# Exploring a nanobody interface with a GreA/GreB domain protein

The target was a transcription elongation factor GreA/GreB C-terminal domain-containing protein: MTNKQLTIKQENFCQKVIELSGRLSDAYAHAYDAEQMSAESIKVEAHRLSTSPGVASRIAELRGEMLARHHITVDSITYELEDSRQLAMEANNPSAAVSASMGKAKLHGLLVEKREVSTPQGVEFIMVAPKKES

The starting binder was a 120-residue nanobody: EVQLVESGGGLVQAGGSLRLSCAASGFTVSNYAMDWYRQAPGKQRVVVASINTSGKAYYSNSVKGRFTISRDNAKNTVYLQMNSLKPEDTAVYYCAAETGYFGGEPSYYWGQGTQVTVSS

Here is the predicted structure of the unmutated complex.
Amino acid sequence: MTNKQLTIKQENFCQKVIELSGRLSDAYAHAYDAEQMSAESIKVEAHRLSTSPGVASRIAELRGEMLARHHITVDSITYELEDSRQLAMEANNPSAAVSASMGKAKLHGLLVEKREVSTPQGVEFIMVAPKKES
Amino acid sequence: EVQLVESGGGLVQAGGSLRLSCAASGFTVSNYAMDWYRQAPGKQRVVVASINTSGKAYYSNSVKGRFTISRDNAKNTVYLQMNSLKPEDTAVYYCAAETGYFGGEPSYYWGQGTQVTVSS
């Protein structure tokens, strides 16, 4: 069993990543003195730090502890959304029912991104894996 | 629905100024690191300015001293003041919010972009 000890700044980065819901660049700027760094360098260094073995393992550990503490699982959220959908259907609120269904789709990665592509014949839409809801 | 809408782009002569706006809806800009990126034709999209949740601003070396990022929390809007514009600043400018996913690549919300063209 080998655990690599993190520096104080590395540990602070990991904790901040959890606090900021995985926003790496922001977490880096809080944990490190980035005053002299360019915006570009902050993003590069935050990514490199987050993927280093010790830091990645610590982030995963902290995230798992957070999710367990709050009893948050894909299954538990799916059940909550289905309960909400059923309530909305019984209340004749189709907008709320659709919102619950969309929440389930997002949770399970079932949504696609639609992008405009200009061609000589006109504008087309193409479907890509989502990175942004629309 | 999360939406970022850029405006303020256009054609300007070298040495001129433009102010870009990014109006956000569906989230609060002060809770996120907000960025301006640009993409010149045939180039990769690169960050030029960032403002973190504490309000501290960071810049790429190519724009430092010429561009200023700011935000107006009451209007839920982020700005990019661009001064002393050069032809190499010609690009589509995108507003972005780092949304943060665990593992893999960082995730962002992106605007549709606004064209800035600097003529010599």
């Amino acid at each position: 069993m080998t655990n690599k000890q993190l520096t104080i700044k590395q540990e602070n980065f990991c904790q901040k990543v959890i606090e900021l819901s995985g926003r790496l660049s922001d977490a880096y700027a809080h944990a490190y003195d980035a005053e002299q760094m360019s915006a570009e360098s902050i993003k590069v260094e935050a990514h490199r730090l987050s993927t280093s073995p010790g830091v990645a393992s610590r982030i995963a550990e902290l995230r798992g502890e957070m999710l367990a503490r709050h009893h948050i699982t894909v299954d538990s959220i799916t059940y909550e959304l289905e309960d909400s959908r059923q309530l909305a259907m019984e209340a004749n609120n189709p907008s709320a029912a659709v919102s619950a269904s969309m929440g389930k789709a997002k949770l399970h990665g079932l949504l696609v991104e639609k992008r405009e592509v200009s061609t000589p014949q006109g504008v087309e839409f193409i479907m890509v894996a989502p990175k942004k809801e629309s | 629905e999360v939406q970022l809408v850029e405006s303020g782009g256009g054609l300007v002569q070298a040495g001129g100024s433009l102010r870009l706006s990014c109006a956000a809806s569906g989230f609060t800009v002060s809770n996120y690191a907000m960025d301006w990126y640009r993409q010149a034709p045939g180039k990769q999209r690169v960050v030029v300015a960032s403002i973190n949740t504490s309000g501290k601003a960071y810049y790429s070396n190519s724009v430092k001293g010429r561009f200023t990022i700011s935000r107006d929390n009451a209007k839920n809007t982020v700005y990019l003041q661009m001064n002393s514009l050069k032809p190499e600043d010609t690009a589509v400018y995108y507003c972005a919010a780092e949304t943060g996913y665990f593992g893999g690549e960082p995730s962002y919300y992106w605007g549709q972009g606004t064209q800035v063209t600097v003529s010599s």

The site mixed helix and loop, with target residues R23, D26 and K43 supplying charge and I18, A29, A39 and I42 supplying nonpolar surface. The nanobody met it with all three binding loops (CDR1, CDR2 and CDR3) and some framework. Numbering runs sequentially along each chain and follows no antibody scheme.

Every structure and outcome here was computed, and none was measured. Each design was made from the best so far, the baseline, and its substitutions were kept only if it improved on that baseline.

## 1. N31→E and D35→R

In CDR1, the backbone of N31 hydrogen-bonded to target R23, and D35 formed a salt bridge with target K43. With both replaced, predicted affinity fell sharply, and the nanobody could not be placed reliably. Putting a positive arginine beside K43 probably turned attraction into repulsion, though N31→E may have contributed.

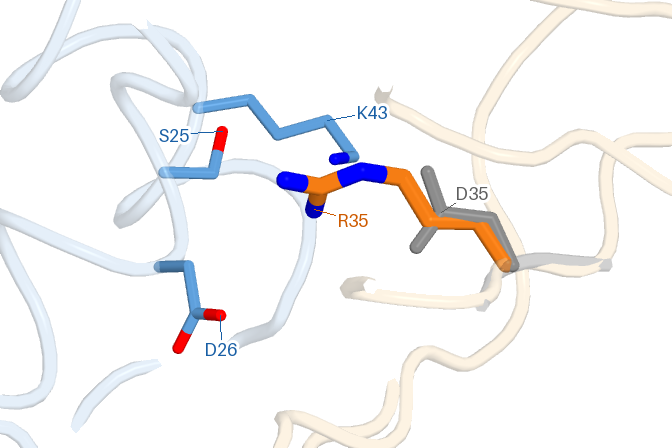
D35→R laid onto the baseline pose near target S25, D26 and K43, with the old side chain gray, the new one orange and target residues blue. Dashes in these pictures mark polar contacts in a single prediction; the text follows the consensus of the predictions, so the two can differ.

## 2. A33→W and Y108→F

A33 in CDR1 rested against target D26, while Y108 in CDR3 grazed target K43. The modelled interaction got stronger, and this design became the baseline.

W33 spread across target S25, D26, A29 and I42, whereas F108 only brushed target K43 and F125. The pose shifted, costing binder N31 and Y32 their contacts with R23, and binder T53 its hydrogen bond to D26. The broad tryptophan ring plausibly outweighed those losses, although neither substitution was made alone.

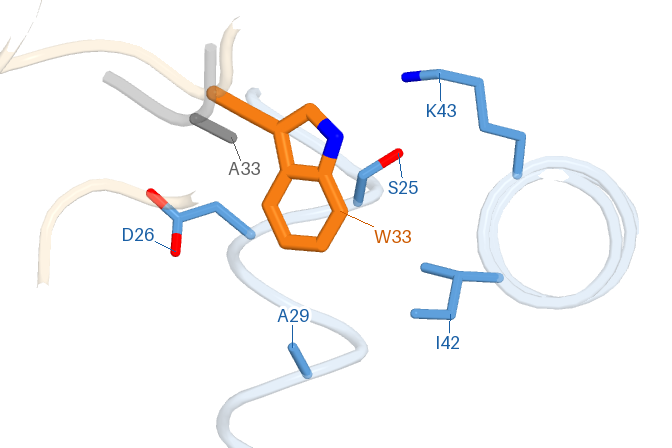
A33→W with target S25, D26, A29, I42 and K43.

## 3. W33→D and Y58→L

This design replaced the new tryptophan along with CDR2's Y58, which lay against target A34, A39 and I42. It was expected to be a weaker binder. The nanobody adopted a different pose, with D33 making no lasting contact and L58 meeting target I8 and K9. Removing both aromatic rings around I42 may have loosened the original arrangement.

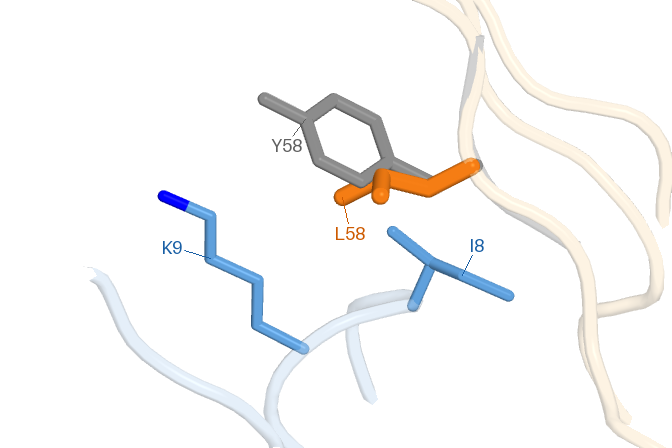
Y58→L near target I8 and K9, with the old binder laid onto the new pose.

## 4. S50→E and G100→A

S50 in CDR2 lightly touched target A39 and K43, and G100 in CDR3 skimmed target S21, G22 and R23. Enlarging both made the modelled interaction much weaker, with no dependable pose. Crowding at either position could have been responsible, as could the loss of glycine's backbone freedom.

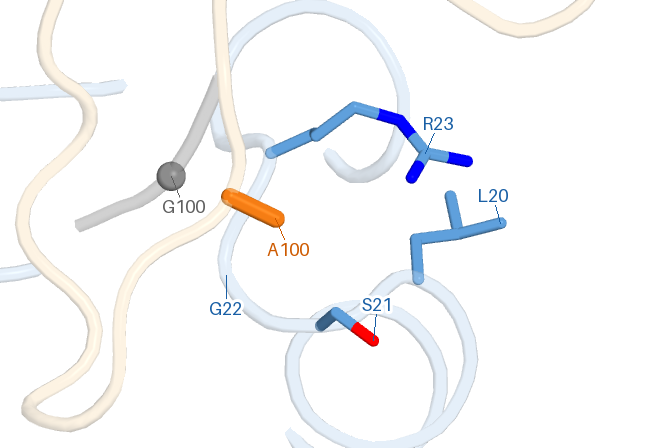
G100→A laid onto the baseline pose beside target L20, S21, G22 and R23.

## 5. W33→N

Here asparagine alone replaced the binder ring that covered target S25, D26, A29 and I42. Predicted affinity dropped steeply. In a shifted pose, N33 made only glancing contact with target R23, S25, D26 and K43. Binder T53 regained its hydrogen bond and packing with D26, but that apparently could not make up for tryptophan's broad surface.

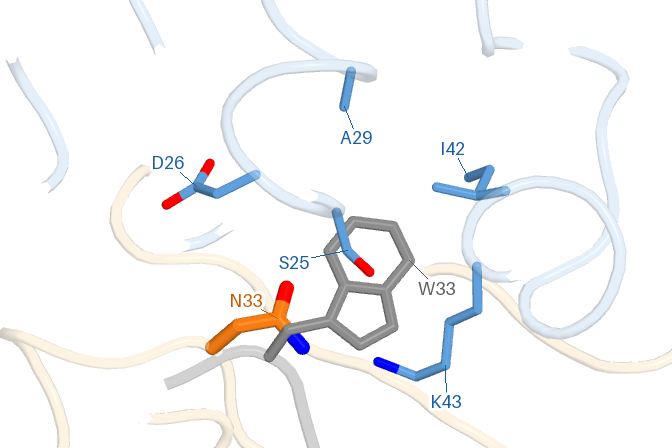
W33→N among target S25, D26, A29, I42 and K43.

## 6. E98→W

In the baseline, E98 of CDR3 hydrogen-bonded to the backbone and side chain of target S25 and formed a salt bridge with target K43. The tryptophan variant was expected to be a far weaker binder, and its placement was uncertain. A bulky neutral ring probably could not replace a carboxylate that both accepted hydrogen bonds and balanced a charge.

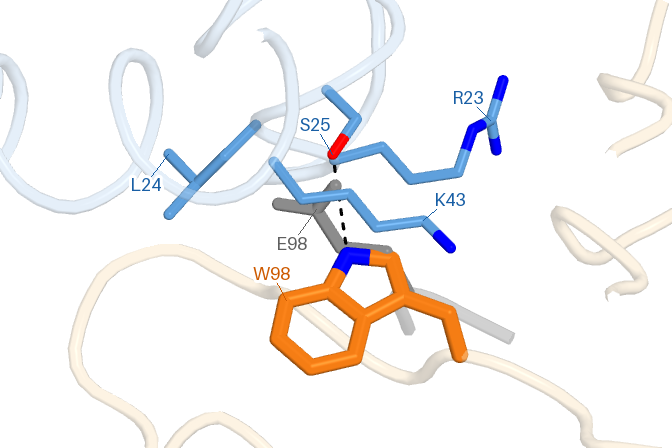
E98→W with target R23, L24, S25 and K43.

## 7. W33→I, T53→S and F108→Y

Binder W33 lay across its patch from target S25 to I42, while T53 grazed target D26 and F108 grazed target K43 and F125. Changing all three weakened the modelled interaction greatly. No trustworthy pose emerged. Losing the tryptophan was the likeliest cause, but this design could not separate the substitutions.

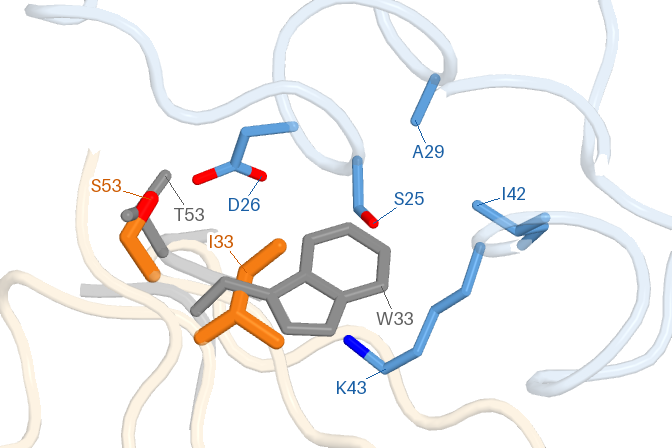
W33→I and T53→S near target S25, D26, A29, I42 and K43.

## 8. D35→S, P106→Y and S107→T

Binder D35 paired with target K43, whereas P106 and S107 in CDR3 had no consistent target partners. A large fall in predicted affinity followed, and the pose was unresolved. As in design 1, the acid at 35 was gone, which suggested that its salt bridge mattered. Replacing proline could also have reshaped CDR3.

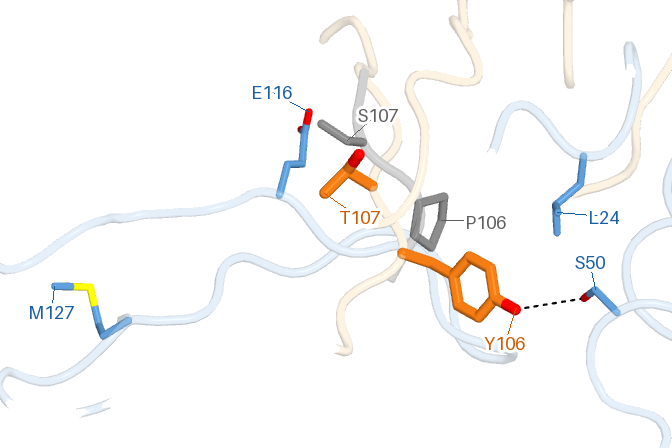
P106→Y and S107→T with target L24, S50, E116 and M127.

## 9. S50→D

Binder S50, at the edge of target A39 and K43, became aspartate. The modelled interaction got much weaker and yielded no reliable pose. An acid near a lysine can look attractive, but binder D35 and E98 already paired with K43. Another carboxylate may have crowded or repelled them, which would also fit the glutamate in design 4.

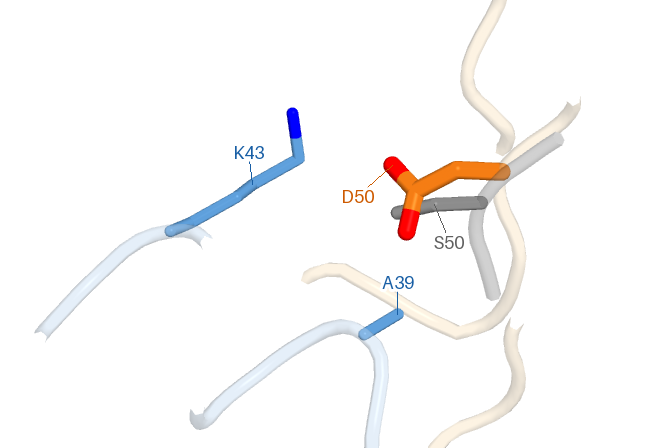
S50→D beside target A39 and K43.

## 10. W33→I

Isoleucine again replaced the binder tryptophan that spanned target S25, D26, A29 and I42, this time by itself. Predicted affinity fell a long way, and the nanobody had no well-defined placement. Hydrophobicity alone seemed insufficient, perhaps because a short, branched side chain lacks the ring's reach and flat face.

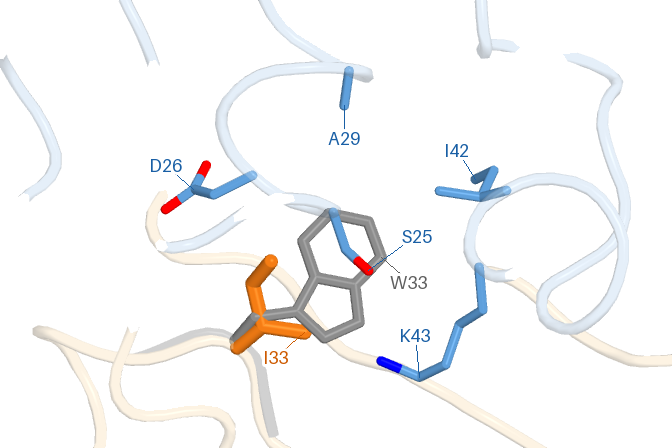
W33→I laid onto the baseline pose with target S25, D26, A29, I42 and K43.

## 11. G100→Q

Binder G100, which skimmed the target's S21–R23 loop, gained a glutamine side chain. The result was expected to be a weaker binder. Q100 settled against S21 and binder Y32 regained R23 as the pose shifted, so the contacts did not explain the loss. CDR3 may have favored a shape that glycine adopts more easily.

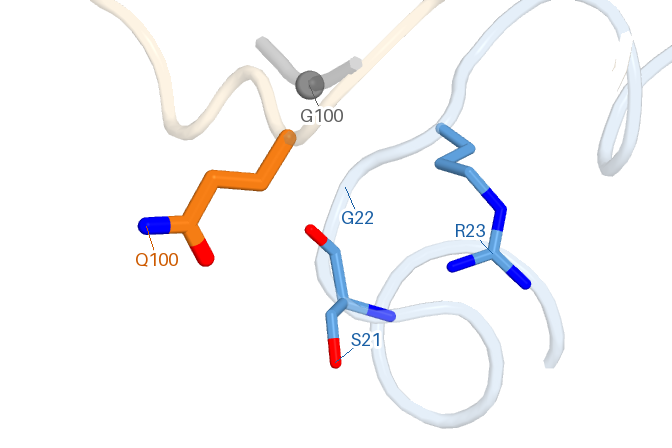
G100→Q next to target S21, G22 and R23.

## 12. W33→H and T99→Q

Binder W33 reached from target S25 and D26 to A29 and I42, and T99 in CDR3 brushed target S21 and R23. With these substitutions, the modelled interaction became far weaker. H33 kept S25 and D26 but lost A29 and I42, while Q99 only grazed R23. The pose shifted, bringing binder R45 against target F125. The smaller ring's reduced coverage was a plausible cause, though Q99 may have shared the blame.

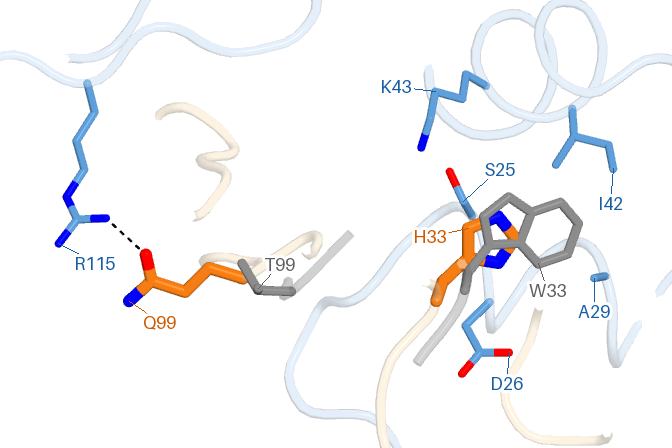
W33→H and T99→Q with target S25, D26, A29, I42, K43 and R115.

## 13. F108→V

Valine replaced binder F108, which had only marginal contact with target K43 and F125. Predicted affinity rose, and V108 joined W33 in the baseline.

V108 itself held no stable contact with the target. The pose shifted, however, so that binder Y32 and E98 pressed against target R23 and binder E105 formed a salt bridge with target K106. Trimming a peripheral ring may have let the rest of the nanobody sit better.

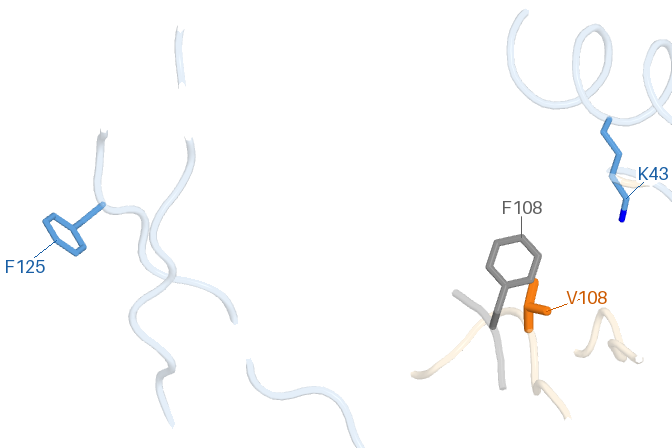
F108→V near target K43 and F125.

## 14. W33→H

On the new baseline, binder W33 still covered target S25, D26, A29 and I42, and histidine was the sole substitution. This was expected to be a much weaker binder, with no credible pose. Together with design 12, it suggested that a small, polar aromatic ring could not do tryptophan's job.

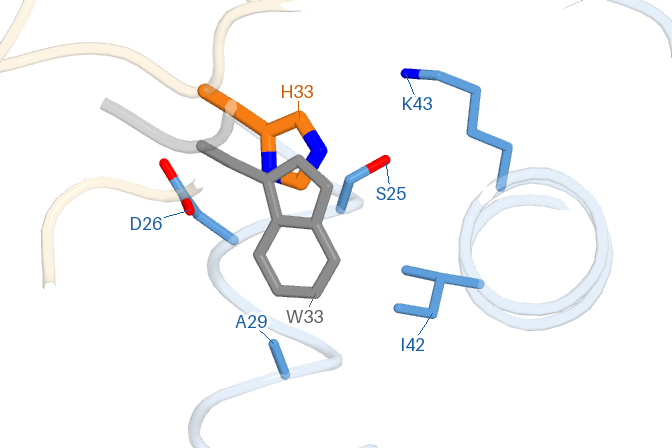
W33→H among target S25, D26, A29, I42 and K43.

## 15. F102→Y and E105→S

In CDR3, F102 nestled against target V17, I18, S21, G22 and R63, and E105 paired with target K106. Predicted affinity stayed about the same, so the baseline was retained. Y102 merely brushed R63, and S105 brushed target R115. The contacts did not explain why losing so much packing and a salt bridge cost so little.

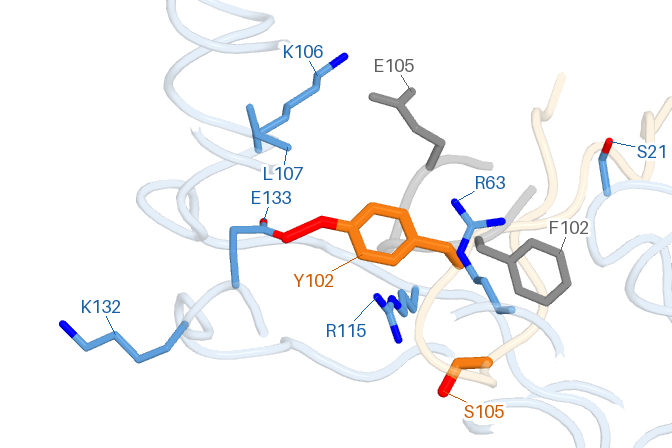
F102→Y and E105→S with target residues including S21, R63, K106 and R115.

## 16. T53→R, F102→W and E105→S

Binder T53 lightly touched target D26, F102 occupied the patch around target V17 and I18, and E105 bridged to target K106. The modelled interaction strengthened, and all three substitutions were kept.

R53 lay against D26 and formed a salt bridge with it, despite coming close to the positive target R23. W102 retained phenylalanine's partners, while S105 had no persistent contact. The new charge pair and the larger ring were both plausible contributors, but neither was tested alone.

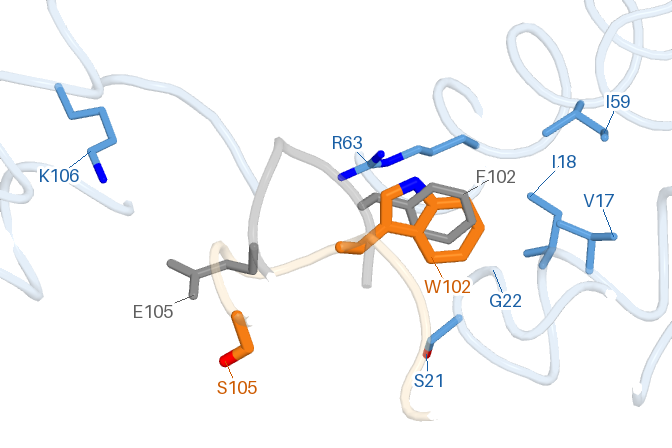
F102→W and E105→S with target V17, I18, S21, G22, I59, R63 and K106.

## What the target favored

The best design overall was design 16: EVQLVESGGGLVQAGGSLRLSCAASGFTVSNYWMDWYRQAPGKQRVVVASINRSGKAYYSNSVKGRFTISRDNAKNTVYLQMNSLKPEDTAVYYCAAETGYWGGSPSVYWGQGTQVTVSS

It carried A33→W, T53→R, F102→W, E105→S and Y108→V, the last by way of phenylalanine. It was expected to be a far stronger binder than the starting nanobody, although its interface was predicted with only moderate confidence.

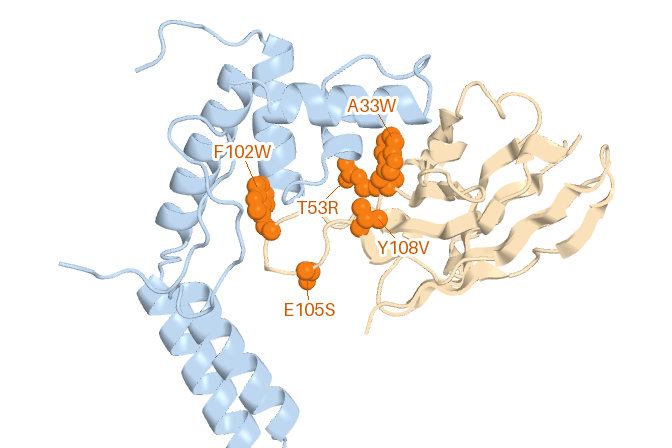
The final complex, with the target pale blue, the binder pale orange and side chains that differ from the start as orange spheres.

The predictions most clearly favored tryptophan at binder position 33, spanning target S25, D26, A29 and I42. They also favored glutamate at 98, linking target S25 and K43, and probably aspartate at 35, which was never changed alone. A large aromatic at 102 and arginine at 53 did well together, meeting the target's V17–I18 patch and D26 respectively. Position 108 fared better with valine than phenylalanine, and the acid at 105 appeared dispensable.

Around these, binder V47, Y58 and Y59 held the region around target A39, while binder Y32 and Y101 met target S21–L24, though their individual contributions were not isolated. The predictions argued against smaller side chains at 33, replacing the acids that paired with target K43, adding another acid at 50, or giving glycine 100 a side chain.